Biochemist: The target is the flagellar protein FliL from Desulfonispora thiosulfatigenes: MIFLLPLMLLGASYGYFYGIKGDDQAAAVDIKDIKQYPMDSFTANLADMGQTRYIRTSITLEYLDKKAAEELDIKKHRLNDIIITSLREKTVSDLDSPEKTQKLKNELLSKINSELTKGKLTGLYFNEFIIQ

The starting nanobody, numbered sequentially along its chain, is: QVQLQESGGGLVQPGGSLRLSCTASESLDNIYAMGWYRQISGKERELVARIKISEGDTDYSDSVKGRFTITRDNTKNTVYLQMNSLKRGDTAVYYCNALAYDDTGLESIWGQGTQVTVSS

A model of the two together, with the target as the first chain:
């Protein structure tokens, strides 16, 4: 391992679990603590020019802290607007591969998390993702 | 990224007490949980105690229940592990852990480790 004893200890402390020193001993979240927050279904026109294209999607958020869910309830209209606006910025080409879909998922998760102050989401999942 | 600074380890006789401290470099508001794991020589690292920062819920291994207490002080960005009635079997390296939020999930962050030795 590369100057790996101190760097791997730092790497283990820092990046656990990015597999550097990695013997594995991750702190784990109890599966029972993982909670789901289903959002509404979204239909949005995509940014394509000349031909009307749209997406229909349904999204489930994942969180751990109940205060995050309370904040989601309070801010739901703002979050809906963020989601719809983000979708309207995309073209079909922006969404036409699994990698680009994952990029959208990460983008939405980051934008929603920037609105939260009482804990963050740990995941965002598309339950339906149809472009027409 | 959150950094963790540990202190409070050392040598103590059986039956004695120590208090470990773990201070986060940032506010605990962005941390889901903090606590300690320990590595007894020749064994895998195991949970000792953990506290969920927002709600204050605690979790202890069976081997330390009733003897160890984890608490938090959000104004100092610090959690404490009070270790009472120490036994030779508690000798280990104790590692602070934080589960901190980032934009896309949780990040597990470890301290440098603190030796606790219980010896007559």
């Amino acid at each position: 391992m590369i100057f790996l004893l101190p760097l791997m200890l730092l790497g283990a402390s820092y990046g656990y679990f990015y597999g550097i020193k990695g013997d594995d001993q991750a702190a784990a979240v109890d599966i029972k603590d993982i909670k789901q927050y289903p959002m509404d279904s979204f239909t949005a026109n995509l940014a394509d020019m000349g031909q009307t294209r749209y997406i229909r999607t349904s999204i489930t958020l994942e969180y751990l802290d109940k205060k995050a869910a309370e904040e989601l309830d309070i801010k739901k209209h703002r979050l809906n607007d963020i989601i719809i606006t983000s979708l309207r910025e995309k073209t079909v080409s922006d969404l036409d591969s699994p990698e680009k879909t994952q990029k959208l998922k990460n983008e939405l998760l980051s934008k929603i998390n920037s609105e939260l102050t009482k804990g963050k989401l740990t995941g965002l999942y598309f339950n339906e993702f149809i472009i027409q | 990224q959150v950094q963790l600074q540990e202190s409070g380890g050392g040598l103590v006789q059986p039956g004695g007490s120590l208090r470990l401290s773990c201070t986060a470099s940032e506010s605990l508001d962005n941390i889901y949980a903090m606590g300690w794991y320990r590595q007894i020589s020749g064994k895998e690292r195991e949970l000792v105690a953990r506290i969920k920062i927002s709600e204050g819920d605690t979790d202890y291994s069976d081997s330390v229940k009733g003897r160890f207490t984890i608490t938090r002080d959000n104004t100092k960005n610090t959690v404490y592990l009070q270790m009472n009635s120490l036994k030779r079997g508690d000798t280990a390296v104790y590692y602070c852990n934080a589960l901190a939020y980032d934009d896309t999930g949780l990040e597990s962050i470890w301290g440098q480790g603190t030796q606790v030795t219980v010896s007559s």

Structural biologist: Every structure and outcome here comes from computation, not from measurement.

Biochemist: With D103P and G105A in CDR3, would the binder hold FliL more firmly?

Structural biologist: No, less firmly, the prediction says. P103 keeps aspartate's contact with target S110 and its backbone hydrogen bond to N113, while position 105 trades a faint touch on target L121 and T122 for one on G19. That explains little, though both replacements restrict the backbone, which may suit this loop poorly. The start remains the working design.

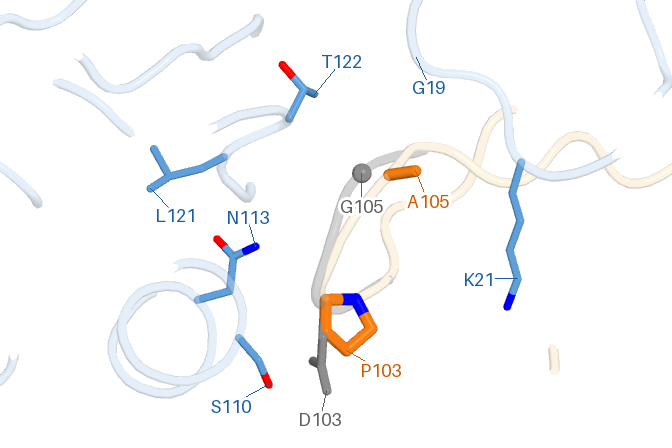
D103P and G105A near target G19, S110, N113 and T122, with old side chains gray, new ones orange and target residues blue. The close-ups each come from a single predicted structure, whose polar contacts are dashed; the discussion ignores those that don't recur across predictions.

Biochemist: In which direction do A33R in CDR1, plus L106I and S108F in CDR3, push predicted binding?

Structural biologist: Upward. R33 hydrogen-bonds to the backbone of target A27, where alanine had no lasting contact. F108 covers target D24, A27 and A28, whereas serine only grazed A27; small alanines plausibly leave room for a ring. I106, like leucine, rests on target L64 and T122.

The binder also shifts: its R45 gains a salt bridge to target D23 and its Y101 reaches T122, while its R50 and W110 lose contacts. This step cannot apportion credit, and all three replacements carry forward.

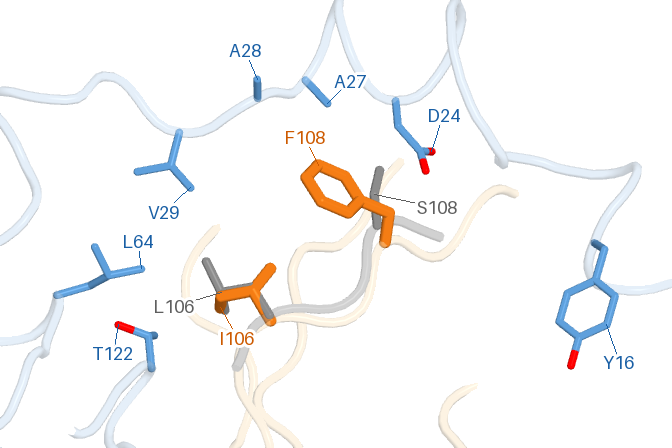
L106I and S108F beside target D24, A27, A28, L64 and T122.

Biochemist: Does T104F in CDR3 compromise binding relative to the working design?

Structural biologist: No, it's a predicted improvement, and it stays. Threonine only brushed target L109 and T122, while phenylalanine lies against N106 on a target helix. The larger ring probably buries surface that threonine could not reach.

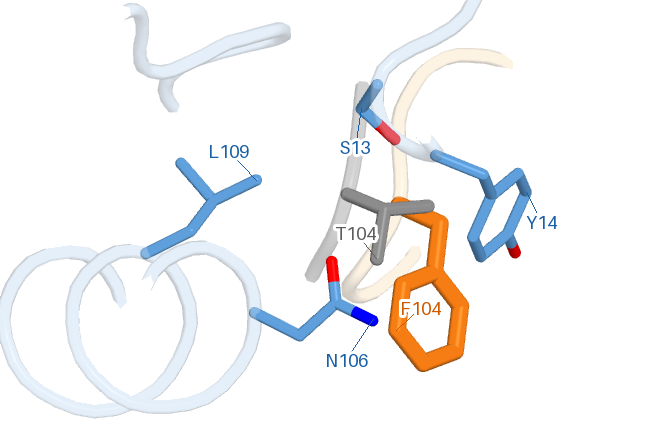
T104F beside target N106 and L109.

Biochemist: Rate Y101R, F104Y and F108L together: positive, negative or null for affinity?

Structural biologist: Strongly negative, by prediction, with no reliable placement on FliL. Previously, Y101 lay on target G119, K120 and T122, F104 on N106, and F108 on I20, D24, A27 and A28. Losing two rings and making a third more polar may disrupt that packing, but I can't single out a cause. None is kept.

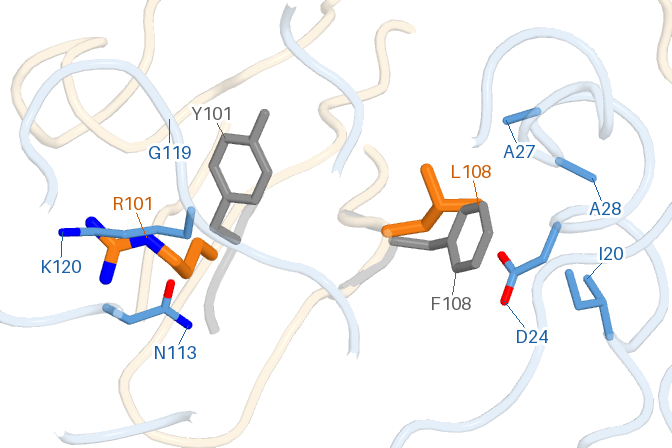
F108L and Y101R overlaid on the earlier pose, near target D24, A27, G119 and K120.

Biochemist: Is the Y101L variant a stronger binder than the working design, or a weaker one?

Structural biologist: A far weaker one in the model. Leucine retains target K120 but loses G119 and T122. Binder S54, F104 and I106 lose contacts too, and new ones from D102 and D103 don't compensate. Tyrosine's broad face seems to seat the loop, so it stays.

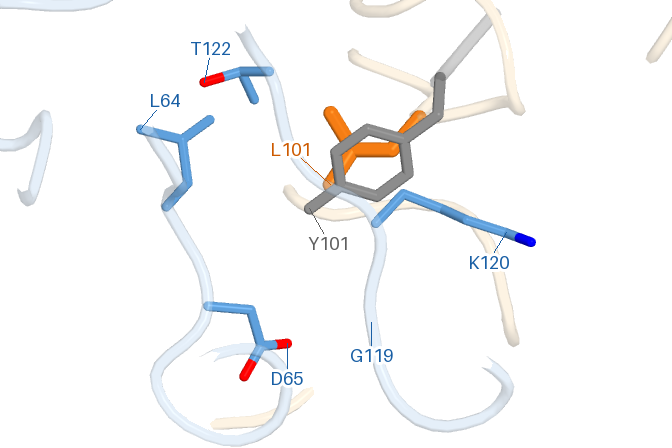
Y101L beside target G119, K120 and T122.

Biochemist: Would R33L give a firmer hold?

Structural biologist: No, the expected hold is much looser, and no dependable pose emerges. Leucine's side chain cannot donate arginine's hydrogen bond to the backbone of target A27, suggesting that this polar link helps position the binder. R33 remains.

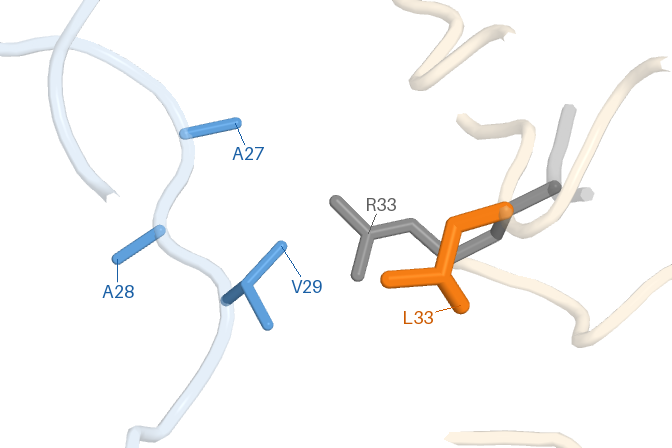
R33L near target A27, A28 and V29.

Biochemist: Which way do L99M, D103L and F104V, all in CDR3, move binding?

Structural biologist: Sharply downward, as computed, so they are dropped. M99 now presses on target V29, and L103 on S110 and N113, with a backbone hydrogen bond to N113; their predecessors hardly made contact. V104 still meets target N106, but binder I106 leaves target L64. The smaller side chain at 104 may be costly, though the contacts don't settle it.

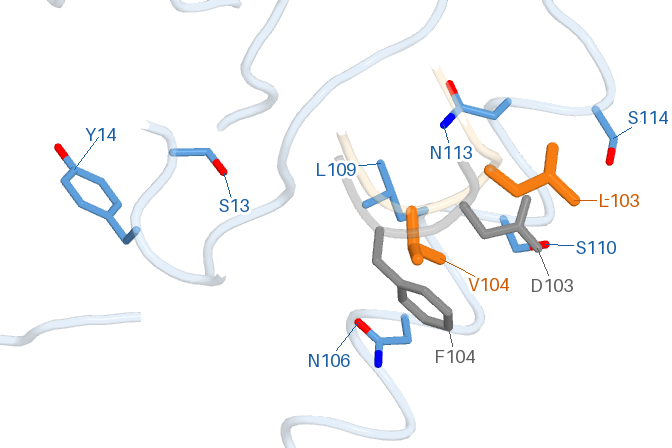
F104V and D103L beside target N106, L109, S110 and N113.

Biochemist: Does Y32N in CDR1 compromise binding?

Structural biologist: Yes, severely in the prediction, which finds no trustworthy pose. Tyrosine rested against L64 in a target loop. Asparagine is shorter and more polar, so it presumably covers that greasy side chain poorly. Y32 stays.

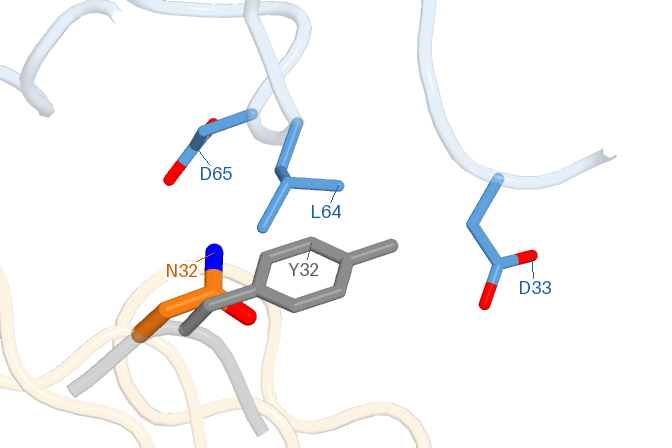
Y32N near target D33, L64 and D65.

Biochemist: How do you rate S54R in CDR2 with D102T in CDR3?

Structural biologist: Positive for predicted affinity. Serine hydrogen-bonded to target D65; arginine forms a salt bridge with it and lies along K118. Binder Y101 also gains a hydrogen bond to D65. Position 102 merely exchanges a slight touch on target N113 for one on K120. Charge pairing is an appealing explanation, but the replacements come together, and both join the working design.

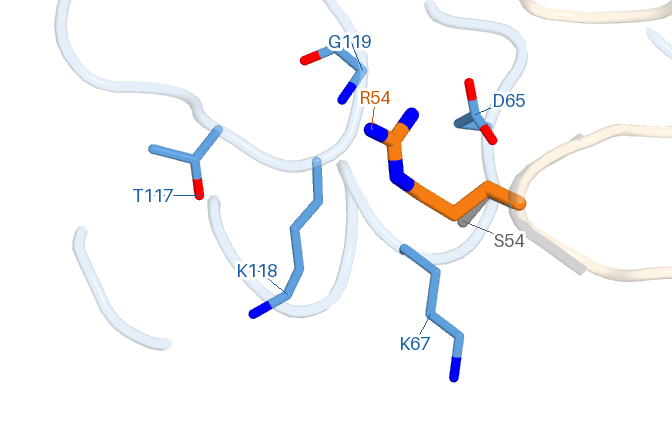
S54R beside target D65, K67 and K118.

Biochemist: Does L99V make a stronger binder or a weaker one?

Structural biologist: A stronger one, according to the model, and it carries forward. Both side chains only skim target A27 and V29, so contacts don't explain the gain. Perhaps the beta-branched valine steadies the base of CDR3.

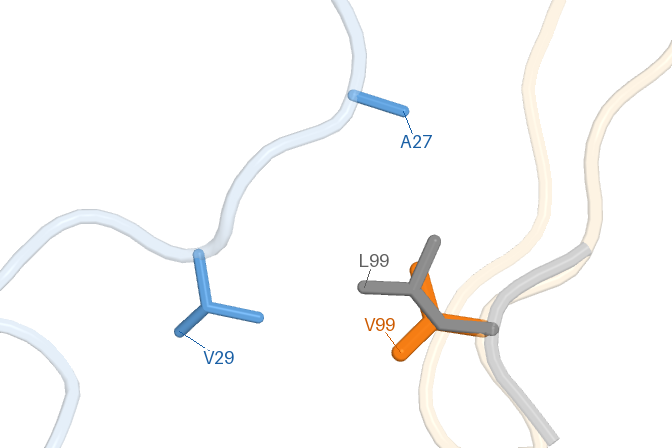
L99V near target A27 and V29.

Biochemist: With R54L, T102P and D103F, would the grip be firmer?

Structural biologist: No, it's predicted to be far weaker. L54 touches target D65, K67 and K118 but cannot form the salt bridge. P102 loses threonine's light contact, and F103 just grazes target L109, without the backbone hydrogen bond to N113. Binder I106 gains target V29. The lost polar links may outweigh that, though blame can't be divided. The working design stands.

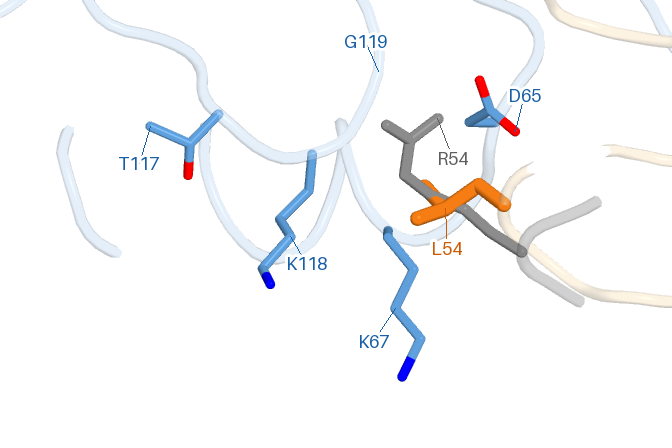
R54L beside target D65, K67 and K118.

Biochemist: Where do R33K, E55D and Y101R send binding?

Structural biologist: Steeply downward in the prediction, leaving no credible pose, so none is retained. R33 had bonded to the backbone of target A27, E55 in CDR2 to that of K66, and Y101 to the D65 side chain. Lysine and aspartate preserve charge but have less reach. Arginine at 101 also features in step four's loss, though it is never tested alone.

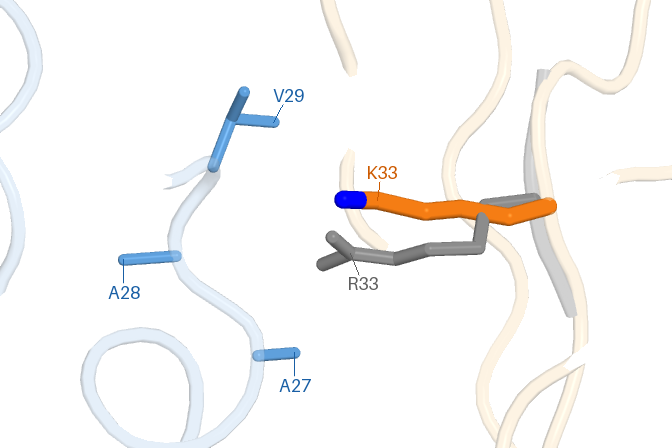
R33K overlaid on the earlier pose, near target A27, A28 and V29.

Biochemist: Does R50H in CDR2 compromise binding?

Structural biologist: No, it roughly matches the working design in the model. Since the shift in step two, R50 has lacked its bond to target A28 and now scarcely reaches it; histidine makes no lasting contact. There is apparently little to lose, and R50 stays.

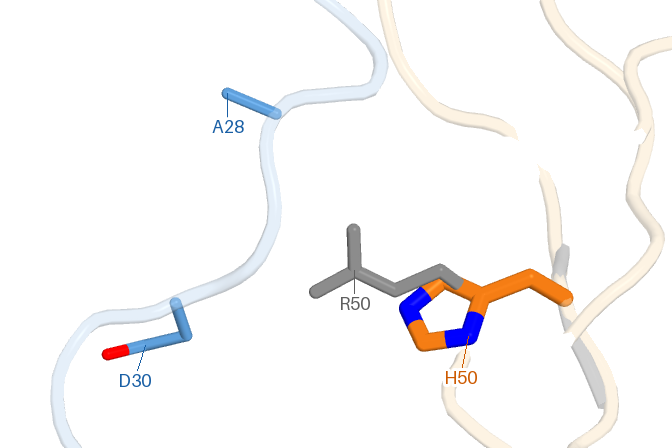
R50H near target A28 and D30.

Biochemist: Is R54S positive, negative or null?

Structural biologist: Negative, the prediction says. Serine makes a backbone hydrogen bond with target K67, but the D65 salt bridge and K118 contact vanish, as does binder Y101's bond to D65. Because T102 is still present, this isolates arginine's contribution, and R54 is kept.

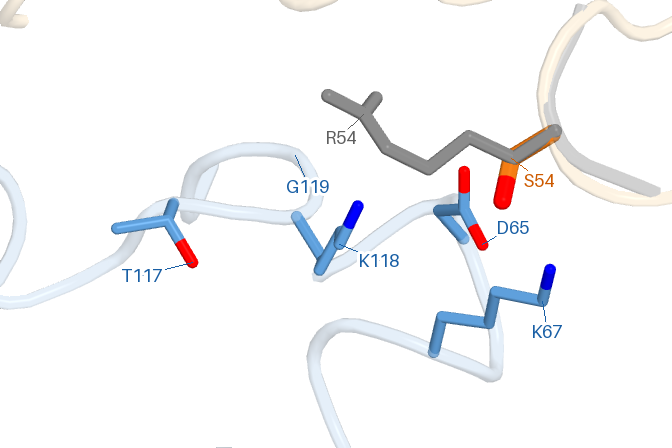
R54S beside target D65, K67 and K118.

Biochemist: And is the Y101H variant stronger or weaker?

Structural biologist: Much weaker, as modelled. Histidine preserves the hydrogen bond to target D65 and the K120 contact, but loses G119 and T122, and binder R54 loses its salt bridge. As with leucine, the smaller side chain seems unable to span this patch. Y101 remains.

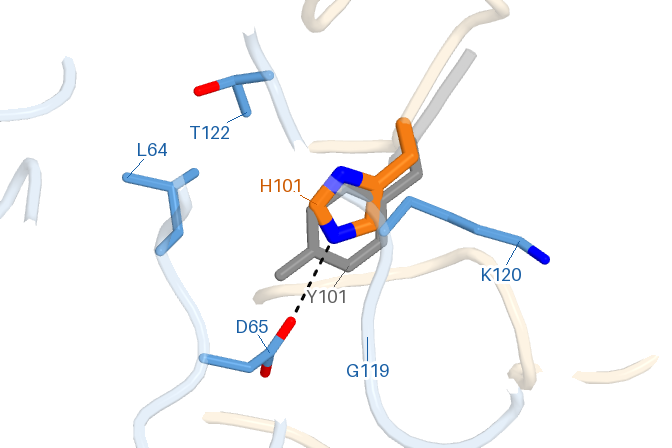
Y101H beside target D65, G119, K120 and T122.

Biochemist: Which design comes out best overall?

Structural biologist: The one from step ten, carrying A33R, S54R, L99V, D102T, T104F, L106I and S108F. It is predicted to bind far better than the start, with a confidently modelled interface.

Its sequence is: QVQLQESGGGLVQPGGSLRLSCTASESLDNIYRMGWYRQISGKERELVARIKIREGDTDYSDSVKGRFTITRDNTKNTVYLQMNSLKRGDTAVYYCNAVAYTDFGIEFIWGQGTQVTVSS

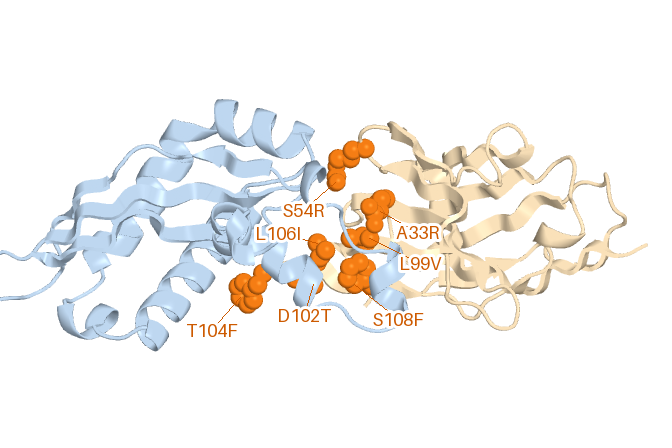
The final complex, with FliL pale blue, the nanobody pale orange and side chains differing from the start as orange spheres.

Biochemist: So what does this target want from a binder?

Structural biologist: The predictions favor large aromatic side chains supported by well-placed arginines. Binder Y101 spans target G119, K120 and T122 while bonding to D65, Y32 covers L64, and F104 lies on N106 and L109. Arginine is favored at binder 33, for the target's A27 backbone, and at 54, for D65. Valine is preferred to leucine at binder 99, for unclear reasons.

Binder F108 covers target I20, D24, A27 and A28, and I106 ends up against Y16, though neither is tested alone. Framework Y37, R45 and W110 add contacts along the target helix from D23 to A27.

The predictions argue against shrinking the binder's tyrosines at 32 and 101 or giving up its arginines at 33 and 54. Both proline-containing CDR3 variants also fare worse, albeit with other replacements present, while binder position 50 tolerates histidine.